# Substitutions in a nanobody against a ubiquitin related modifier 1 family protein

The target is a ubiquitin related modifier 1 family protein from Ruminiclostridium papyrosolvens.

Target sequence: MVNVEVSKAICDIGTRQIENSNITISEMLNLLSQESEVFRRNVFTEENEISSHILIFVNSSDYRAKGGADYVLNDNDDIKILALLGGG

Starting nanobody, numbered sequentially along the chain: DVQLVESGGGLVNPGGSLRLSCAASGRTFSRSIMGWFRQAPGKEREFVVAIDSGGATADAVSLEGRFTISRDNAKNTVYLQINSLRPEDTAVYYCASFGRLRSDGDRVSYPNQYWGQGTLVTVSS

In silico complex, binder last:
């Protein structure tokens, strides 16, 4: 099981548990986008790229340090999805 | 290479405040996302707060705004202001550096996230 926590700054999904089915971070984000259009709009640009204000941590590591959106989820992974807000 | 050195930890009374500092050296501090994590005894390291190069922030919701991150690019330093300290805030606090924002919405990947050695904050019970 993979635990995914989505910040309220993004949407009201909260926490989800995903059975490990050999999916990537990209595929996980698409599943959450199917559940919530608000998630989709806040996480992805119109070009379907991950927005520059989105942070994704895999067990306290930035996902980009683990190979980016192609990282394959492992059992007991703890995923946090957050938004950088403000600017001053 | 990025080197991070935290300071400012110590023993404090409940309800008190502390300011932690993280001195950064090496390339690209002014363009990096900086953050604070903490690890209490017997627990996993957990996210506290992050700040990007433009000053936008993200924080863990459970901390209820008691933790404020700031940065001073002229000094290559990141700060963590901790207010209304509670015994459960006792932990080693780590500064971290990861990715940076780009103008085209893409972020530069680092091969590894960089960590400081940590600074201990102890809140008396």
């Amino acid at each position: 099981m993979v635990n995914v926590e989505v910040s309220k700054a993004i949407c009201d999904i909260g926490t989800r548990q995903i059975e490990n089915s050999n999916i990537t971070i990209s595929e996980m984000l698409n599943l959450l986008s199917q559940e919530s259009e608000v998630f989709r709009r806040n996480v992805f640009t119109e070009e379907n790229e991950i927005s520059s204000h989105i942070l994704i941590f895999v067990n306290s590591s930035d996902y980009r340090a683990k190979g980016g959106a192609d990282y394959v989820l492992n059992d007991n992974d703890d995923i946090k999805i957050l938004a950088l807000l403000g600017g001053g | 290479d990025v080197q991070l050195v935290e300071s400012g930890g110590g023993l404090v009374n409940p309800g008190g405040s502390l300011r932690l500092s993280c001195a950064a050296s090496g390339r690209t501090f002014s363009r990096s996302i900086m953050g604070w994590f903490r690890q209490a005894p017997g627990k996993e390291r957990e996210f506290v707060v992050a700040i990007d190069s433009g000053g936008a922030t993200a924080d863990a919701v459970s901390l209820e705004g008691r933790f404020t991150i700031s940065r001073d690019n002229a000094k290559n330093t990141v700060y963590l202001q901790i207010n209304s300290l509670r015994p459960e805030d006792t932990a080693v606090y780590y500064c971290a550096s990861f990715g940076r924002l780009r103008s085209d919405g893409d972020r530069v990947s680092y091969p590894n996230q960089y960590w400081g050695q940590g600074t201990l904050v102890t809140v008396s019970s």

All structures and effects described here come from a structural model, so they are plausible predictions that no experiment has verified.

## Mutant 1: A56N, T57W, F98K, P111W

How do these substitutions affect the starting nanobody, our first template?

Prediction: They strongly destabilize the complex, leaving no reliable pose. In the template's CDR2, Ala56 rests against target Leu84 and Leu85, while Thr57 forms a backbone hydrogen bond with that Leu85. In CDR3, Phe98 lies on target Phe57 and Asp62, and Pro111 grazes target Ala65. Added bulk or a charge on the aromatic patch could each be responsible.

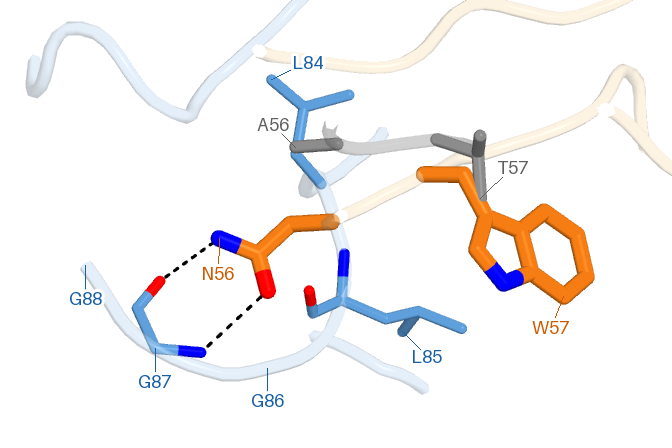
A56N and T57W beside target Leu84 to Gly88, with old side chains gray, new ones orange and target residues blue. Throughout, dashed lines are the polar contacts of just the one model drawn; the text follows the consensus of the predictions, so the two can differ.

## Mutant 2: T57G, N112V

What happens with glycine in CDR2 and valine in CDR3?

Prediction: A large loss, with no dependable binding mode. Binder Asn112 has no lasting target contact, so suspicion falls on Thr57. Glycine can still form a backbone hydrogen bond, but its flexibility may loosen the pairing with target Leu85.

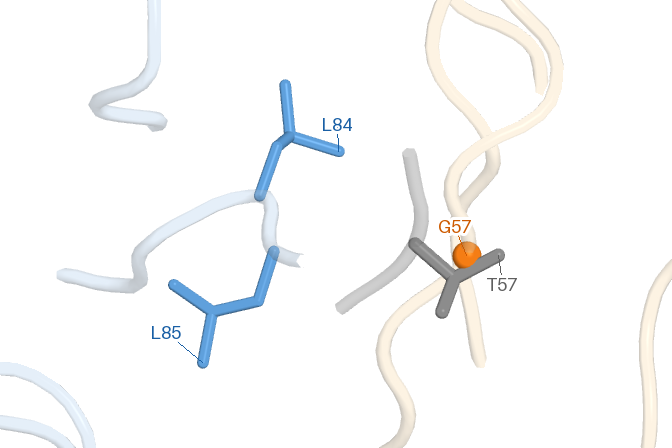
T57G overlaid on the template's pose, near target Leu84 and Leu85.

## Mutant 3: A58Y, Y110R

How does the complex respond to a new ring and a new charge?

Prediction: The pair is highly damaging, and the model cannot place the binder with confidence. Binder Ala58 sits against target Leu84, where tyrosine may not fit. Binder Tyr110 only brushes target Ala65, although its replacement could also contribute.

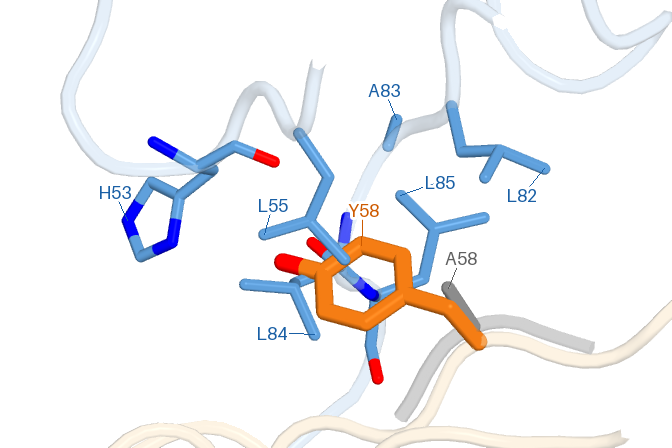
A58Y overlaid on the template's pose, near target Leu55 and Leu82 to Leu85.

## Mutant 4: T57N, S109G

What follows from exchanging these small hydroxyl side chains?

Prediction: Both substitutions are tolerated, with little change, and the template stays. Binder Asn57 keeps the bond to target Leu85, which uses only backbone atoms. Gly109 gives up the serine's contact with target Arg64, apparently at little cost.

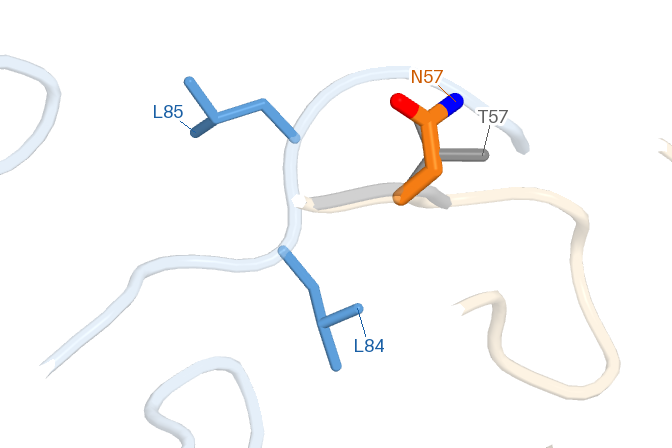
T57N beside target Leu84 and Leu85.

## Mutant 5: F98M, R100P, R107K

What does this remodelling of CDR3 do?

Prediction: It stabilizes the complex and becomes the template. Binder Met98, hydrophobic like phenylalanine, still covers target Phe57 and Asp62. Pro100 replaces an arginine with no stable contact, and both its backbone and that of Gly99 now hydrogen-bond to target Arg64. Binder Leu101 also reaches target His53.

Lys107 abandons the old arginine's packing on target Leu55 and Arg64 and its bond to the target Ile54 backbone. Removing a positive charge from beside Arg64 may ease repulsion, but no substitution is tested alone.

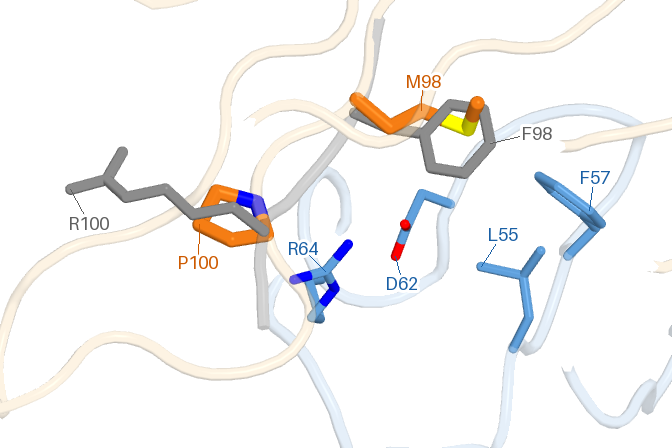
F98M and R100P with target Leu55, Phe57, Asp62 and Arg64.

## Mutant 6: A50L, A56L, A58Q, Y110N

How does enlarging the CDR2 alanines, alongside Y110N, play out?

Prediction: Affinity falls steeply, and no credible pose emerges. In the template, Ala56 and Ala58 lie against target Leu84, Ala50 skims target Leu55 and Leu84, and Tyr110 now touches target Gly67. Crowding around Leu84 is a plausible cause.

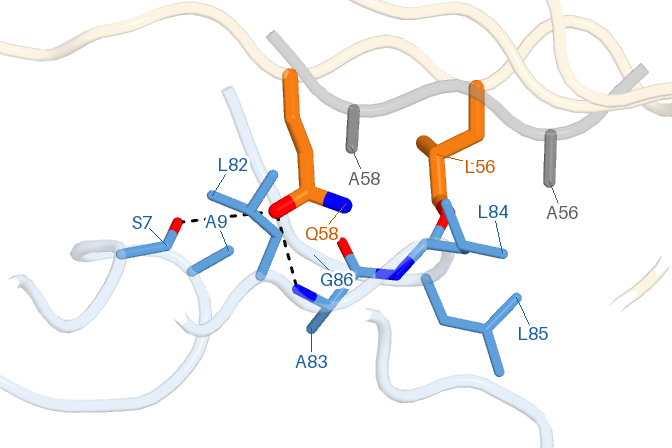
A58Q and A56L near target Leu82 to Gly86.

## Mutant 7: A50W, R102L

What is the effect of these hydrophobic replacements?

Prediction: The mutant is expected to be a much weaker binder, without a settled pose. Tryptophan may overfill the space between binder position 50 and target Leu55 and Leu84. R102L also removes a side chain that contacts target Ser52.

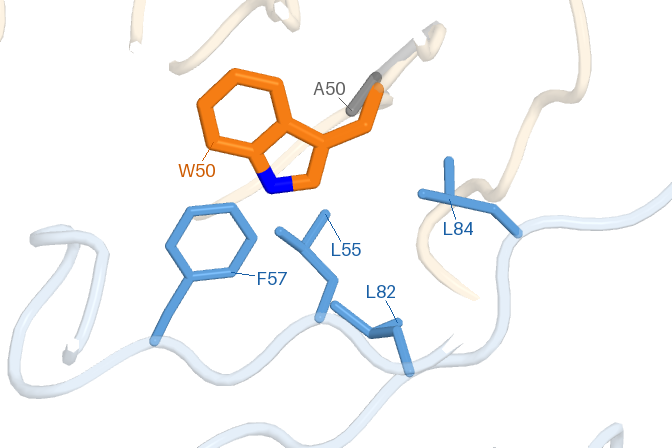
A50W overlaid on the template's pose, with target Leu55, Phe57, Leu82 and Leu84.

## Mutant 8: A56S, P100R, R102Y, P111N

What comes of adding a hydroxyl in CDR2 while replacing prolines in CDR3?

Prediction: The combination destabilizes the complex. Binder Ser56 keeps alanine's contacts and adds a hydrogen bond to the target Gly86 backbone. CDR3, however, lets go: positions 99, 100 and 111 release target Arg64, Leu101 leaves target His53, and position 102 leaves target Ser52. The prolines may have been holding the loop in shape.

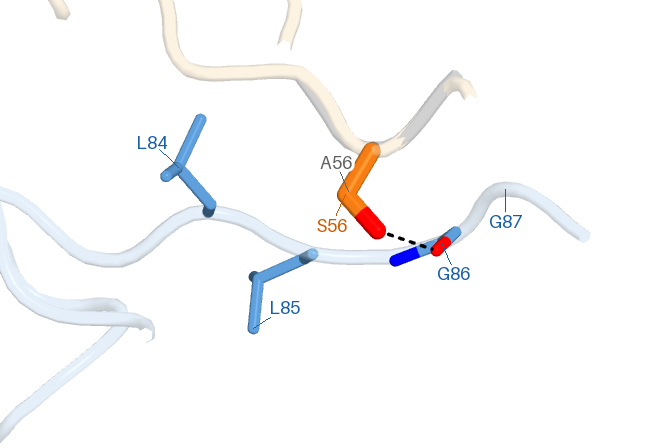
A56S beside target Leu84 to Gly87.

## Mutant 9: A56V, Y110W, Q113Y

How do larger side chains fare at these positions?

Prediction: They are severely damaging, and the pose becomes uncertain. Binder Gln113 hydrogen-bonds to the backbone of target Ser60 and Asp62, an arrangement tyrosine is unlikely to reproduce. Branched Val56 may also crowd target Leu84 and Leu85, and Trp110 adds bulk where tyrosine meets target Gly67.

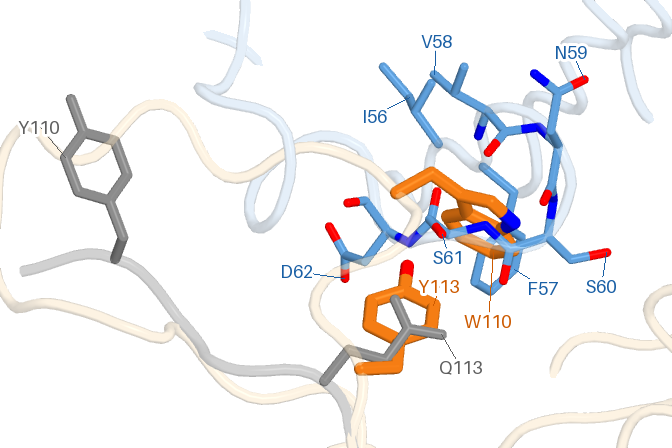
Q113Y and Y110W overlaid on the template's pose, near target Ile56 to Asp62.

## Mutant 10: T57Q, D59T, L101D

What do these polar replacements change?

Prediction: Affinity stays about level, and the template is retained. Binder Gln57 preserves the backbone bond to target Leu85, and Thr59, like aspartate, only grazes target Leu82. Asp101 loses leucine's broad contact with target Ser52 to Leu55 and Leu84, and Gly99 releases target Arg64. New packing of binder Ile33 on target Leu55 may compensate.

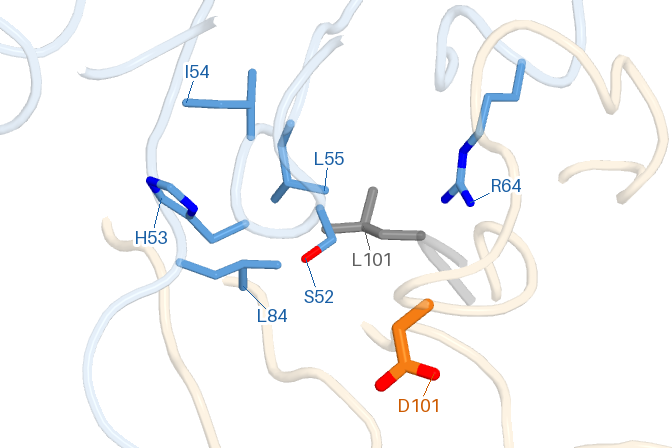
L101D with target Ser52 to Leu55, Arg64 and Leu84.

## Mutant 11: G54E, L101Y, Y110D, P111T

What happens when both loops receive an acidic residue along with these other changes?

Prediction: The set is advantageous and is carried forward as the template. Binder Glu54 forms a backbone bond with the target's terminal Gly88, where glycine had no regular partner. Thr111 keeps proline's packing on target Arg64 and adds a hydrogen bond to its backbone. These additions may outweigh the losses: Tyr101 and Asp110 make no consistent contact here, and Pro100 no longer bonds to Arg64.

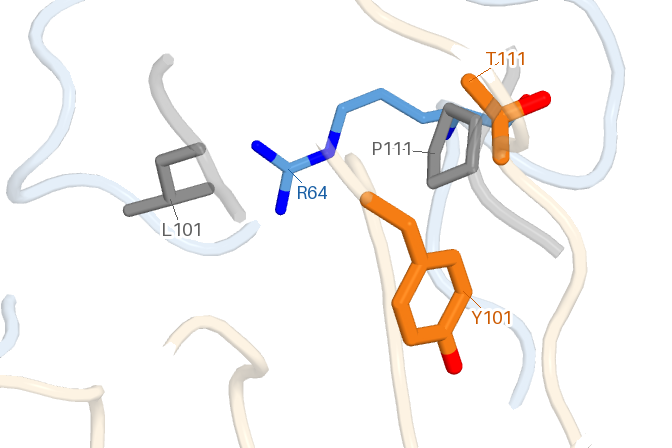
L101Y and P111T near target Arg64, with the old binder overlaid on the new pose.

## Mutant 12: G55L, A56G, M98D

How does the binder respond to shifting bulk within CDR2 and placing aspartate in CDR3?

Prediction: A large loss, with no trustworthy pose. Binder Gly56 lacks the methyl group that meets target Leu84 and Leu85, while Leu55 adds bulk near target Gly87. Asp98 would put a negative charge against target Phe57 and Asp62, probably a poor match for both.

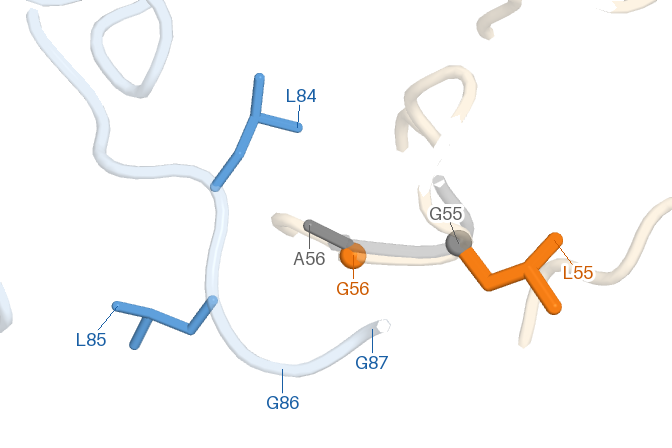
A56G and G55L overlaid on the template's pose, beside target Leu84 to Gly87.

## Mutant 13: M98Y, T111Q

What results from tyrosine and glutamine in CDR3?

Prediction: Affinity falls. Binder Tyr98 retains methionine's contacts and bonds to the target Ser60 backbone. Binder Lys107 gains a salt bridge with target Asp70, and Gln113 a hydrogen bond with target Ser61. Yet Gln111 loses threonine's hold on target Arg64, and framework Arg45 loses its backbone bond to Ser60. The lost contacts may matter more than the new ones.

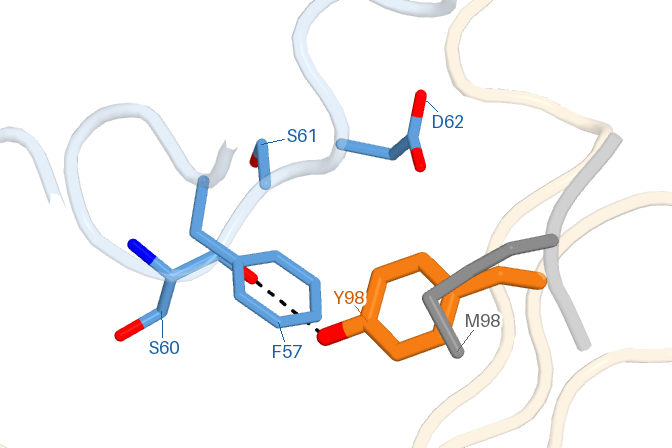
M98Y with target Phe57 and Ser60 to Asp62.

## Mutant 14: G55R, A56V, T111V

What is the outcome with an arginine and these valines?

Prediction: The complex is greatly destabilized and has no well-defined pose. Binder Val111 lacks the hydroxyl that threonine offers the target Arg64 backbone. Val56 again adds branching beside target Leu84 and Leu85, and Arg55 brings a long, charged side chain near target Gly87. Their effects cannot be separated.

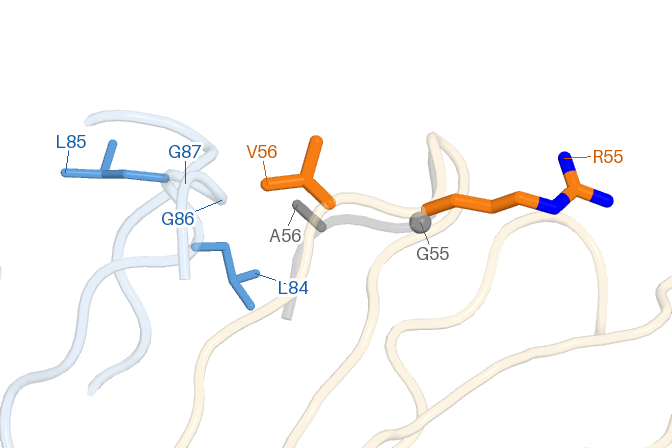
A56V and G55R beside target Leu84 to Gly87.

## Mutant 15: A50L, E54R, G99P

How does a charge reversal combine with leucine and proline?

Prediction: The mutant is expected to be a weaker binder. Its Arg54 keeps the backbone bond to target Gly88, though a positive charge may suit the chain's end less well. Pro99 packs on target Asp62 and Arg64, Pro99 and Pro100 bond to Arg64, and Tyr101 engages target Ser52. Leu50 reaches target Phe57 and Leu84, but framework Phe47 loses contact with Phe57. The new leucine may therefore displace a useful contact.

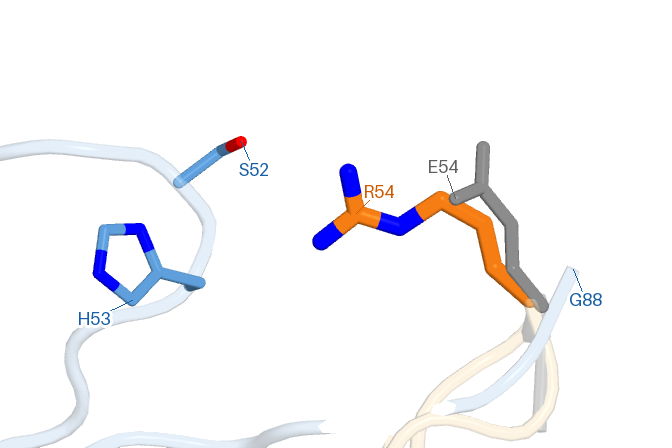
E54R with target Ser52, His53 and Gly88.

## Mutant 16: G55D, T57V

What do aspartate and valine do in CDR2?

Prediction: Affinity rises, and this mutant becomes the template. Binder Asp55 just brushes target Gly87, as glycine did, and Val57 keeps the backbone bond to target Leu85. The contacts do not explain the gain. Valine's preference for an extended backbone might help, but neither substitution is isolated.

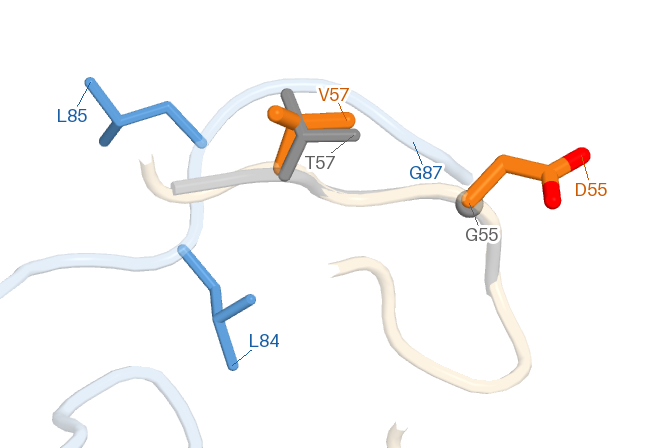
T57V and G55D near target Leu84, Leu85 and Gly87.

## Mutant 17: A56S, D110Y, T111N

How does serine at position 56 fare with these CDR3 partners?

Prediction: The combination is very damaging, and the pose shifts. Binder Ser56 keeps target Leu84 but loses Leu85, and framework Arg45 again loses its bond to target Ser60. Tyr110 gains packing on target Arg64 and a backbone bond with target Ala65, while binder Ile33 meets target Leu55. Asn111 only skims Ala65, where threonine now skims both Arg64 and Ala65. The new contacts may pull the binder away from a better alignment.

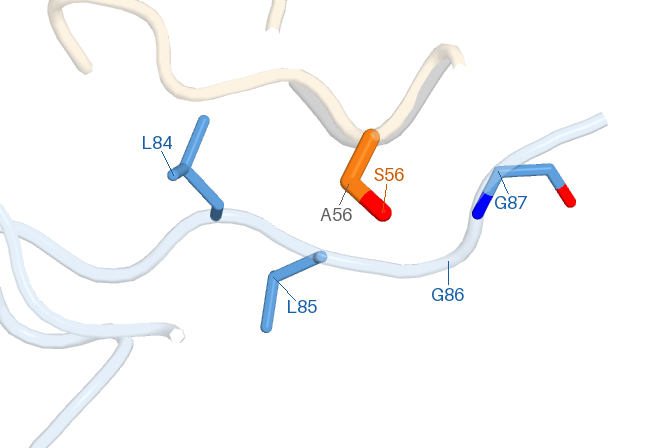
A56S with target Leu84 to Gly87.

## Mutant 18: V57Y, A58L

What happens when these CDR2 neighbours both grow?

Prediction: A steep loss, with no convincing pose. Binder Leu58 may be too large for alanine's place against target Leu84, and Tyr57 may disturb the backbone pairing with target Leu85. Hydrophobic character alone does not seem to suffice here.

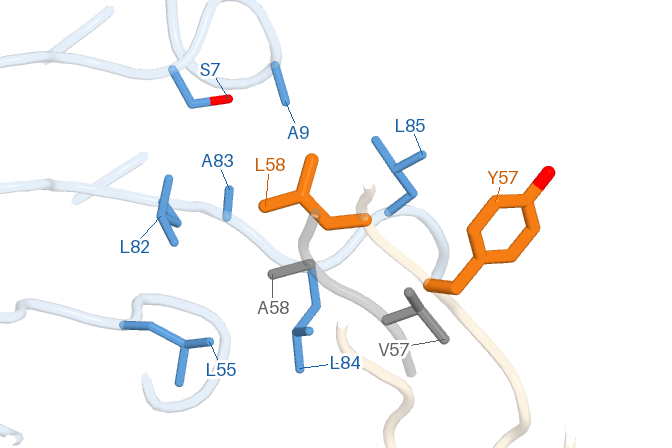
A58L and V57Y near target Leu55 and Leu82 to Leu85.

## The resulting design

Mutant 16 is the best design overall, with a confidently modelled interface and a large predicted gain over the start. It carries G54E, G55D, T57V, F98M, R100P, L101Y, R107K, Y110D and P111T.

Final sequence: DVQLVESGGGLVNPGGSLRLSCAASGRTFSRSIMGWFRQAPGKEREFVVAIDSEDAVADAVSLEGRFTISRDNAKNTVYLQINSLRPEDTAVYYCASMGPYRSDGDKVSDTNQYWGQGTLVTVSS

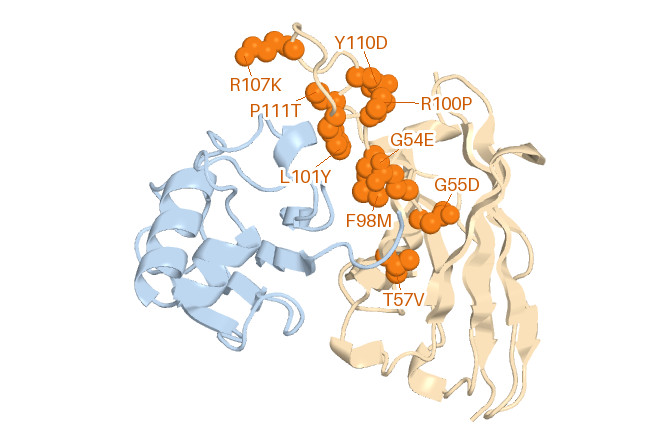
The final complex, with the target pale blue, the binder pale orange and side chains that differ from the start as orange spheres.

## What the predictions favor

Because the substitutions come in groups, these preferences are inferences.

Along the target's C-terminal stretch, the predictions favor close packing and backbone pairing. Binder Asp52, Ala56 and Ala58 lie against target Leu84, and every mutant that replaces either alanine fares worse. Position 57 pairs with target Leu85 and accepts valine, threonine, asparagine or glutamine, whereas mutants with glycine or an aromatic ring there lose their pose. Acidic residues at binder positions 54 and 55 accompany gains near target Gly87 and Gly88.

Target Phe57 favors hydrophobic cover from binder Phe37, Phe47 and Met98, with position 50 left as alanine. Polar anchors lie alongside: the binder Arg45 backbone bonds to target Ser60, and binder Gln113 bonds to the backbone of target Ser60 and Asp62. CDR3 contacts near target Arg64 are more variable, with binder Tyr101 resting on Asp62 and Arg64 in the final model.

The predictions argue against bulk at binder positions 50, 56 and 58, charge at position 98, and probably arginine close to target Arg64. They also discourage adding contacts at the expense of those the framework makes with target Phe57 and Ser60.